# Design review: a nanobody against a Paenibacillus DUF2642 protein

The target was a DUF2642 domain-containing protein from Paenibacillus.

Target sequence: MNAMLSGKYQSARRSIRILSARIELLEHRVEHLEETVQANILPLPLTRERLHSLVGTSLTVQAFDRKIQGILLSVQPDFLELMDQEGRRVIIPAERITAIDPE

Starting nanobody, numbered sequentially rather than by an antibody scheme: DVQLVESGGGLVQPGGSLRLSCAASGRTISTLPMGWFRQAPGKAREFVVAILDKVTVRDAVSLEGRFTISRDNAKNTVYLQINSLRPEDTAVYYCASQNTGGDYMQLDVDAWDYWGQGTLVTVSS

The two are predicted to dock like this:
Amino acid sequence: MNAMLSGKYQSARRSIRILSARIELLEHRVEHLEETVQANILPLPLTRERLHSLVGTSLTVQAFDRKIQGILLSVQPDFLELMDQEGRRVIIPAERITAIDPE
Amino acid sequence: DVQLVESGGGLVQPGGSLRLSCAASGRTISTLPMGWFRQAPGKAREFVVAILDKVTVRDAVSLEGRFTISRDNAKNTVYLQINSLRPEDTAVYYCASQNTGGDYMQLDVDAWDYWGQGTLVTVSS
């Protein structure tokens, strides 16, 4: 391998190492932001990690005096999204949630 | 019952901005789900954005931050701010509200109980 090809190889290796370090930093920042977002969900009997793990499962959400049953579609910082028994998308503000029953 | 009247539509150039208004009467809207829909010629009416309390939800992928709903409770009015207008945004824009008691909202078009007459937005090519 001549010196010109070796120099391009070493430059590419340095670039890969730099990009890998940037990816690791960005992954750490994403994990931190995800933890911050989960911490802004109302304190419910379920942990925030457990709520995310329940996506795709049926549960019942109590919003004050209303009970809403459906499949959990997403967990957002300020609301939950369910699919009800008629296939409709339901948005429940986190401030309205008083209980969650994962069934 | 609530009456909804949209205004602010018109002819705009691509890249421009427009603010639509929806004045409500007959009922205070501060705790009701309020939303905006649009219907392009020959297309079905489609969800744009909604608000309940401080929660806003958009049709996320196709509208990516260009459409913002806001509410002025003192004026009993909701607004739709449309930025970076494109020719494909040409449509009749409808304001709607939902009679759910305010604890939740359903996003599907058939869940909305009250509708305005619509206001036409035309984006010239």

All structures and binding outcomes here were predicted from models of the target–binder complex, not measured.

## Mutant 1

Changing the binder's Asp103 to Pro, Leu107 to Phe and Asp110 to Gly, all in CDR3, gave far weaker predicted binding than the parent sequence, which was kept. Pro103 traded a salt bridge with target Arg96 for packing on Ala63, Arg66 and Arg96. Phe107 still packed on target Arg89 and Ile91 but lost the backbone hydrogen bond to Arg89, and Gly110 gave up a salt bridge with Arg88. The binder's Gln106 and Asp108 also lost their contacts, suggesting that this whole stretch had loosened.

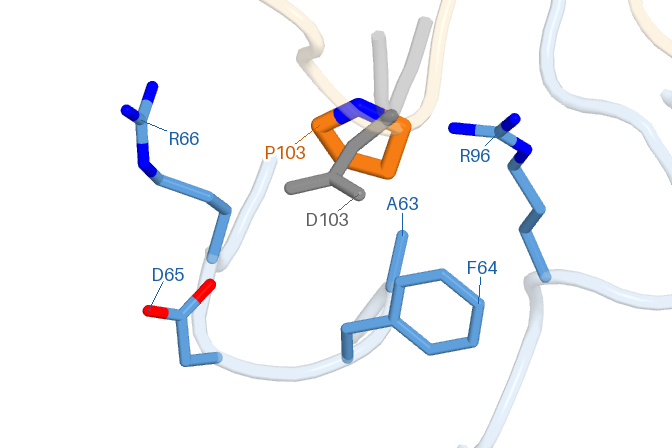
Asp103 to Pro beside target Ala63, Phe64, Asp65, Arg66 and Arg96, with the old side chain gray, the new one orange and target residues blue. Each close-up shows one of several predicted models, with close polar atoms joined by dashes; some don't hold up in repeat predictions, and the text doesn't count them.

## Mutant 2

The predicted consequence of Val55 to Asn and Val57 to Phe, in CDR2, was weakened binding, so neither was kept. Val55 had packed on target Asp78, Phe79 and Pro93, whereas Asn55 reached only Asp78. Val57 had packed on target Phe79 and Ile91, whereas Phe57 merely grazed Phe79. Compact nonpolar side chains seemed to suit this largely hydrophobic patch.

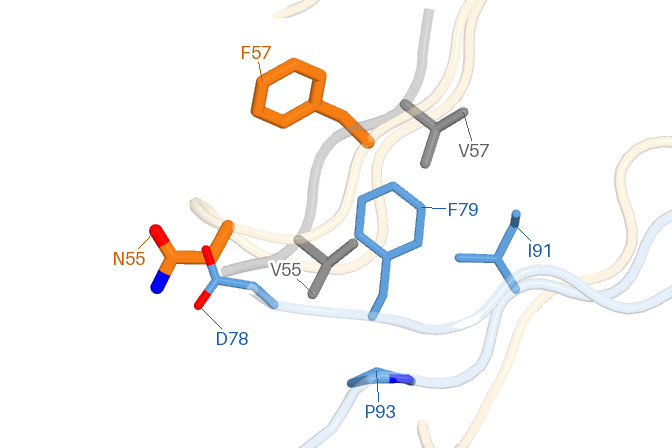
Val55 to Asn and Val57 to Phe, with target Asp78, Phe79, Ile91 and Pro93.

## Mutant 3

The mutant with Thr100 to Ile and Gly102 to Ser, in CDR3, was expected to bind about equally well, and the parent sequence stayed. Ile100 lost the backbone hydrogen bond to target Arg66, while Ser102 preserved the one to Arg96. The Arg66 bond therefore appeared dispensable.

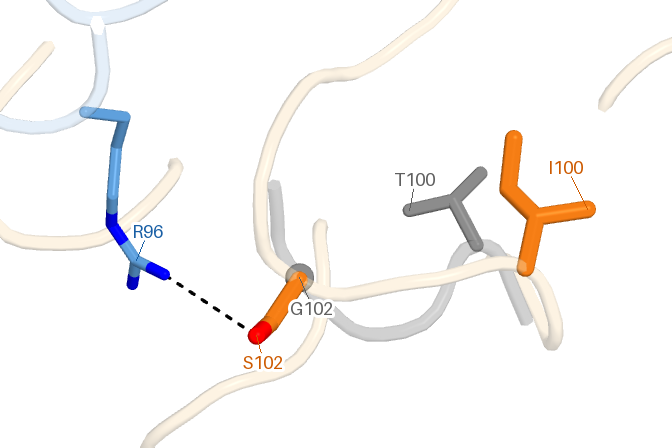
Gly102 to Ser and Thr100 to Ile, with target Arg96.

## Mutant 4

Val55 to Lys, Leu107 to Gln and Asp110 to Tyr were predicted to weaken binding greatly and were dropped. The mutant could not be placed reliably on the target, so its contacts were unknown. It put polar side chains where the binder had packed on target Phe79, Pro93 and Ile91, and removed the acid paired with Arg88. Any of these could have contributed.

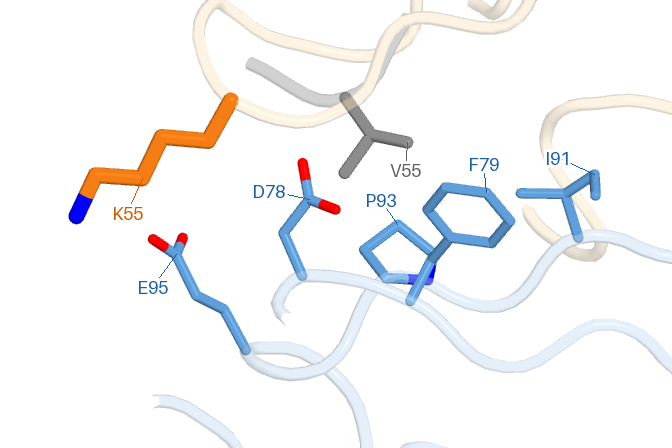
Val55 to Lys laid onto the earlier design's pose, with target Asp78, Phe79, Ile91, Pro93 and Glu95.

## Mutant 5

With Asp53 to Gly in CDR2 and Ala111 to Ser in CDR3, predicted binding improved, and this became the parent sequence. Asp53 had formed a salt bridge with target Arg96 but also sat near the like-charged Glu95; Gly53 made no lasting contact. Ser111 brushed target Arg88, where alanine had made no stable contact. Relief of repulsion may have outweighed the lost bridge, though the two edits were not separated.

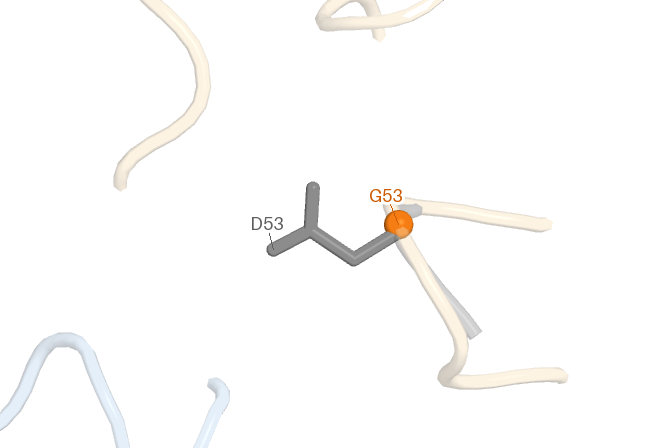
Asp53 to Gly, with the old binder laid onto the new pose and no target residue near enough to draw.

## Mutant 6

Relative to the parent sequence, Gln106 to Leu with Leu107 to Phe was predicted to bind far worse and was discarded. No dependable binding pose emerged. Leucine could not repeat the hydrogen bond from Gln106 to target Asp84. Phe107 may also have been too bulky against target Arg89 and Ile91, consistent with the backbone bond lost in mutant 1.

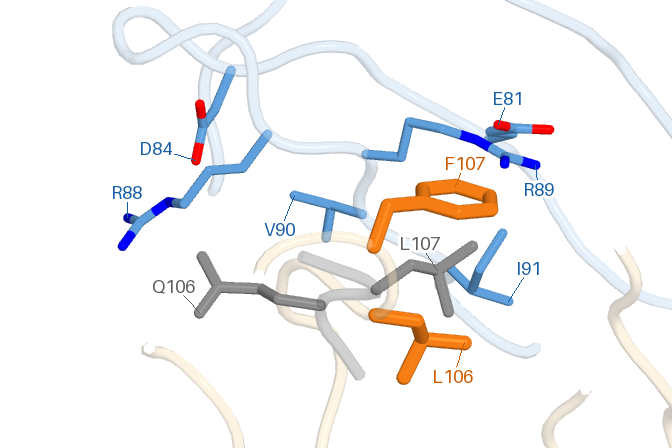
Leu107 to Phe and Gln106 to Leu laid onto the earlier design's pose, with target Glu81, Asp84, Arg88, Arg89, Val90 and Ile91.

## Mutant 7

The CDR2 mutant with Lys54 to Asn, Thr56 to Ile and Val57 to Asp bound far less tightly in the model and was not kept. Positions 54 and 56 lost light contacts with target Asp78 and Phe79, respectively. Asp57 gained a salt bridge with target Arg89 and still packed on Ile91, but left Phe79. The bridge perhaps failed to repay the cost of placing a charge against a hydrophobic surface.

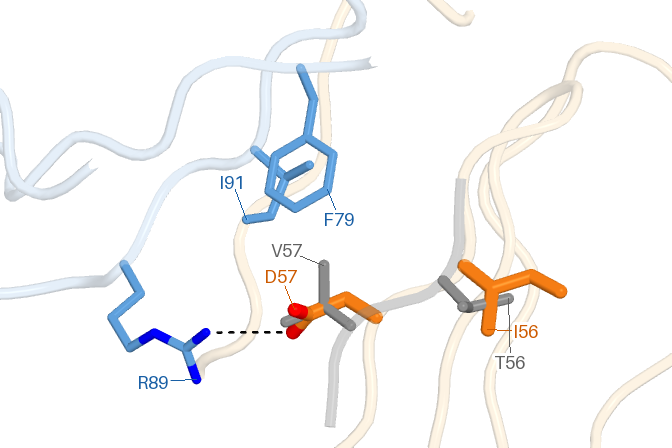
Val57 to Asp and Thr56 to Ile, with target Phe79, Arg89 and Ile91.

## Mutant 8

Tyr104 to Leu and Ser111 to Pro, in CDR3, resulted in greatly weakened predicted binding and were set aside. The modeled pose was too uncertain to read. Tyr104 had packed on target Arg66, Ile68, Val90 and Ile92, a surface that the smaller leucine might not span. Proline could also have distorted the loop near target Arg88.

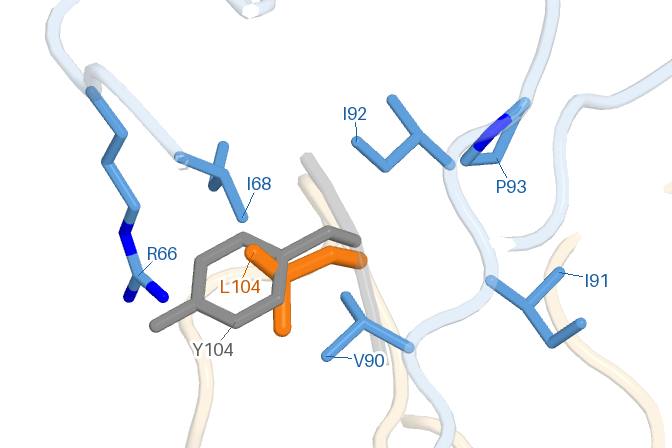
Tyr104 to Leu, with target Arg66, Ile68, Val90, Ile91, Ile92 and Pro93.

## Mutant 9

The mutant carrying Val55 to Phe, Gly102 to Glu and Leu107 to Ile was expected to bind far worse, and the parent sequence stayed. Phe55 kept valine's contacts and added target Ile91, but the binder's Val57 lost its packing on Phe79 and Ile91, and its Met105 stopped packing on Ile91. The larger ring may have crowded them out. Glu102 only skimmed target Arg96, as glycine had, and Ile107 retained leucine's contacts.

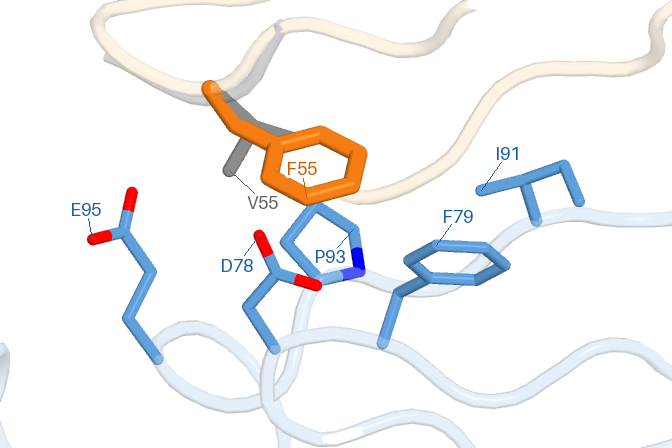
Val55 to Phe, with the old binder laid onto the new pose, beside target Asp78, Phe79, Ile91, Pro93 and Glu95.

## Mutant 10

Asp103 to Gly and Asp108 to Glu, in CDR3, were predicted to strengthen binding, and both were carried forward. Gly103 gave up the salt bridge with target Arg96 and lay lightly against Ala63, Phe64, Ile92, Pro93 and Arg96. Asp108 had packed only on target Arg88 in the parent sequence; the longer Glu108 also packed on Arg89 and hydrogen-bonded to its backbone. The binder's Leu52 gained packing on target Arg96. A closer loop fit, longer reach or both could explain the gain.

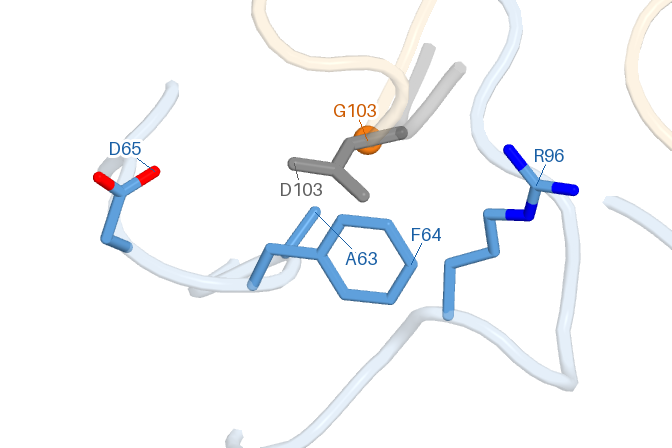
Asp103 to Gly, with target Ala63, Phe64, Asp65 and Arg96.

## Mutant 11

With Gly101 to Asp and Gln106 to Asp, predicted binding suffered badly, and neither edit was kept. Asp101 lightly touched target Asp65, in addition to Phe64 and Arg66. Gln106 had hydrogen-bonded to target Asp84 and packed on Val90; Asp106 instead formed a salt bridge with Arg88 while sitting near the like-charged Asp84. The binder's Tyr104 gained a hydrogen bond to target Arg66, but its Glu108 lost hold of Arg89. Repulsion between acids plausibly outweighed the new bonds.

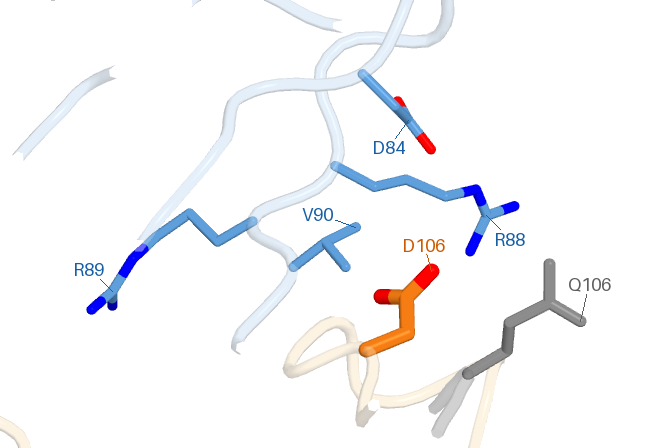
Gln106 to Asp, with target Asp84, Arg88, Arg89 and Val90.

## Mutant 12

Against the parent sequence, Gly101 to Trp with Met105 to Glu was predicted to bind far worse and was dropped. The model found no trustworthy placement. Met105 had packed on target Ile91 and shared a backbone hydrogen bond with it, so glutamate brought charge to a nonpolar contact. Tryptophan may also have lacked room near target Phe64 and Arg66.

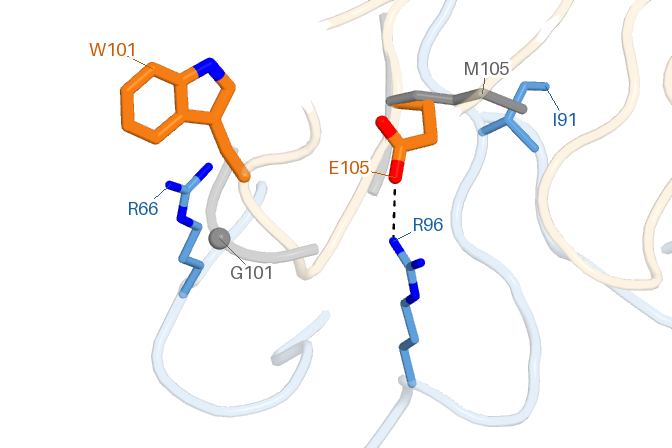
Met105 to Glu and Gly101 to Trp, with target Arg66, Ile91 and Arg96.

## Mutant 13

The Gly103 to Tyr and Leu107 to Asn mutant bound far less tightly in the prediction and was not retained. Its pose was unresolved. Tyrosine added bulk where glycine had lain close to the target, and the short, polar asparagine seemed a poor substitute for leucine against target Arg89 and Ile91.

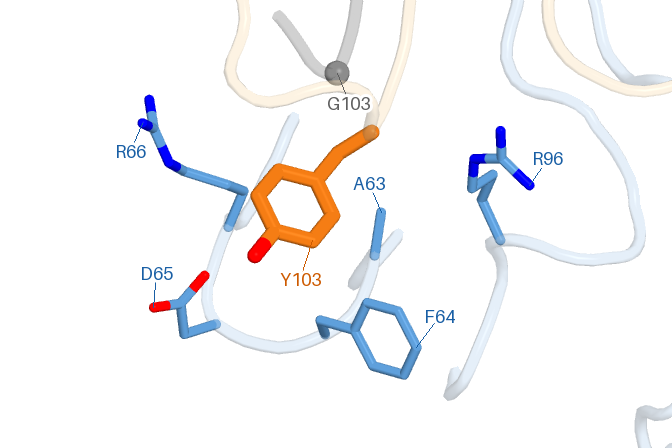
Gly103 to Tyr, with target Ala63, Phe64, Asp65, Arg66 and Arg96.

## Mutant 14

The computed effect of Lys54 to Arg, Val57 to Ala and Gly103 to Tyr was weakened binding, leaving the parent sequence in place. Arg54 grazed target Asp78 and Glu95, as lysine had. Ala57 kept target Ile91 but lost Phe79. Tyr103 exchanged glycine's light contacts for packing on target Phe64 and Arg66. Because tyrosine could be accommodated here, Asn107 became the stronger suspect in mutant 13.

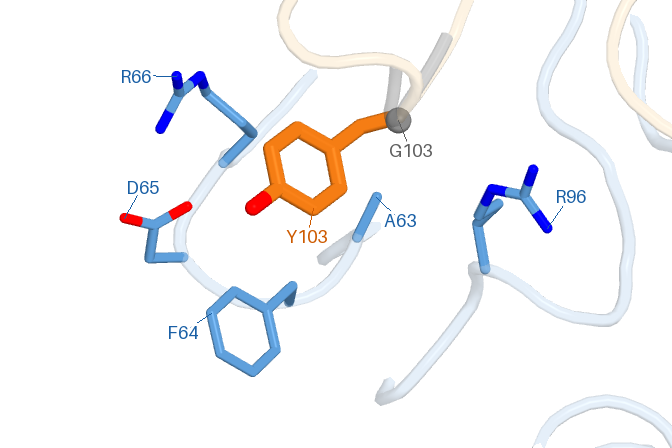
Gly103 to Tyr, with the old binder laid onto the new pose, beside target Ala63, Phe64, Asp65, Arg66 and Arg96.

## Mutant 15

The mutant with Thr28 to Ser in CDR1, Arg58 to Tyr in CDR2 and Gln106 to Val in CDR3 was expected to bind better and became the parent sequence. Positions 28 and 58 had no lasting target contact before or after. Val106 packed on target Arg88, giving up glutamine's contacts with Asp84 and Val90, and the binder's Asp110 lost its salt bridge with Arg88. Valine favors an extended backbone and might have steadied this stretch, but the contacts alone did not explain the gain.

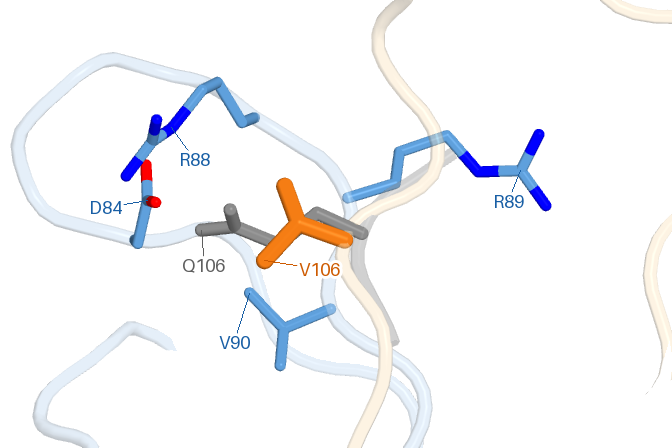
Gln106 to Val, with target Asp84, Arg88, Arg89 and Val90.

## Mutant 16

Val106 to Glu and Ser111 to Ala were predicted to weaken binding and were discarded. Glu106 replaced packing on target Arg88 with a salt bridge, and the binder's Asp110 regained its own bridge to Arg88. However, Glu106 lay near target Asp84, echoing mutant 11, and Ala111 lost the hydrogen bond that serine had by then formed with Arg88. Either could have cost more than the bridges returned.

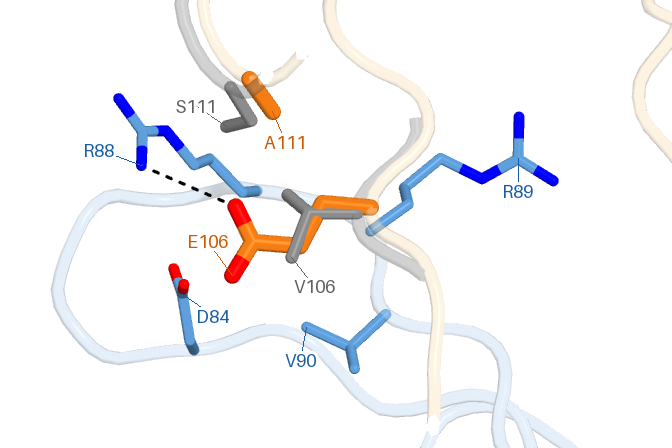
Val106 to Glu and Ser111 to Ala, with target Asp84, Arg88, Arg89 and Val90.

## The final design

Mutant 15 was the best overall, with a confidently modeled interface and far better predicted binding than the start. It carried Thr28 to Ser, Asp53 to Gly, Arg58 to Tyr, Asp103 to Gly, Gln106 to Val, Asp108 to Glu and Ala111 to Ser.

Final sequence: DVQLVESGGGLVQPGGSLRLSCAASGRSISTLPMGWFRQAPGKAREFVVAILGKVTVYDAVSLEGRFTISRDNAKNTVYLQINSLRPEDTAVYYCASQNTGGGYMVLEVDSWDYWGQGTLVTVSS

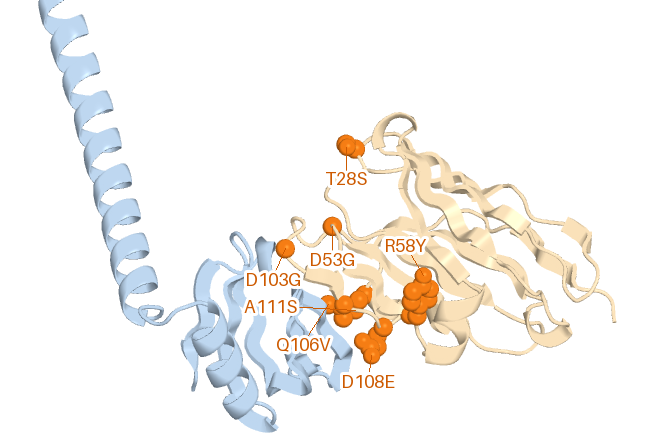
The final complex, with the target pale blue, the binder pale orange and side chains that differ from the start as orange spheres.

## What the predictions favored

Every mutant combined edits, so preferences at single positions remained inferences. The predictions favored a CDR3 running along the target strand from Arg88 to Ile92, with binder Met105 and Leu107 making backbone hydrogen bonds to Ile91 and Arg89 and supplying nonpolar packing. The binder's aromatic Tyr104 covered target Arg66, Ile68, Val90 and Ile92. In CDR2, compact valines at 55 and 57 suited target Phe79, Ile91 and Pro93, with binder Leu52 against Pro93 and Arg96.

Around this core, the models favored glycine at binder positions 53 and 103, and Val106, Glu108 and Ser111 around target Arg88. They disfavored polar or bulky replacements at binder positions 55, 57 and 107, shrinking Val57 or Tyr104, charge at 105, and an acid at 106 beside target Asp84. Despite the target's many arginines, salt bridges were a poor guide: each predicted improvement gave one up, and every mutant that gained one was predicted to bind worse.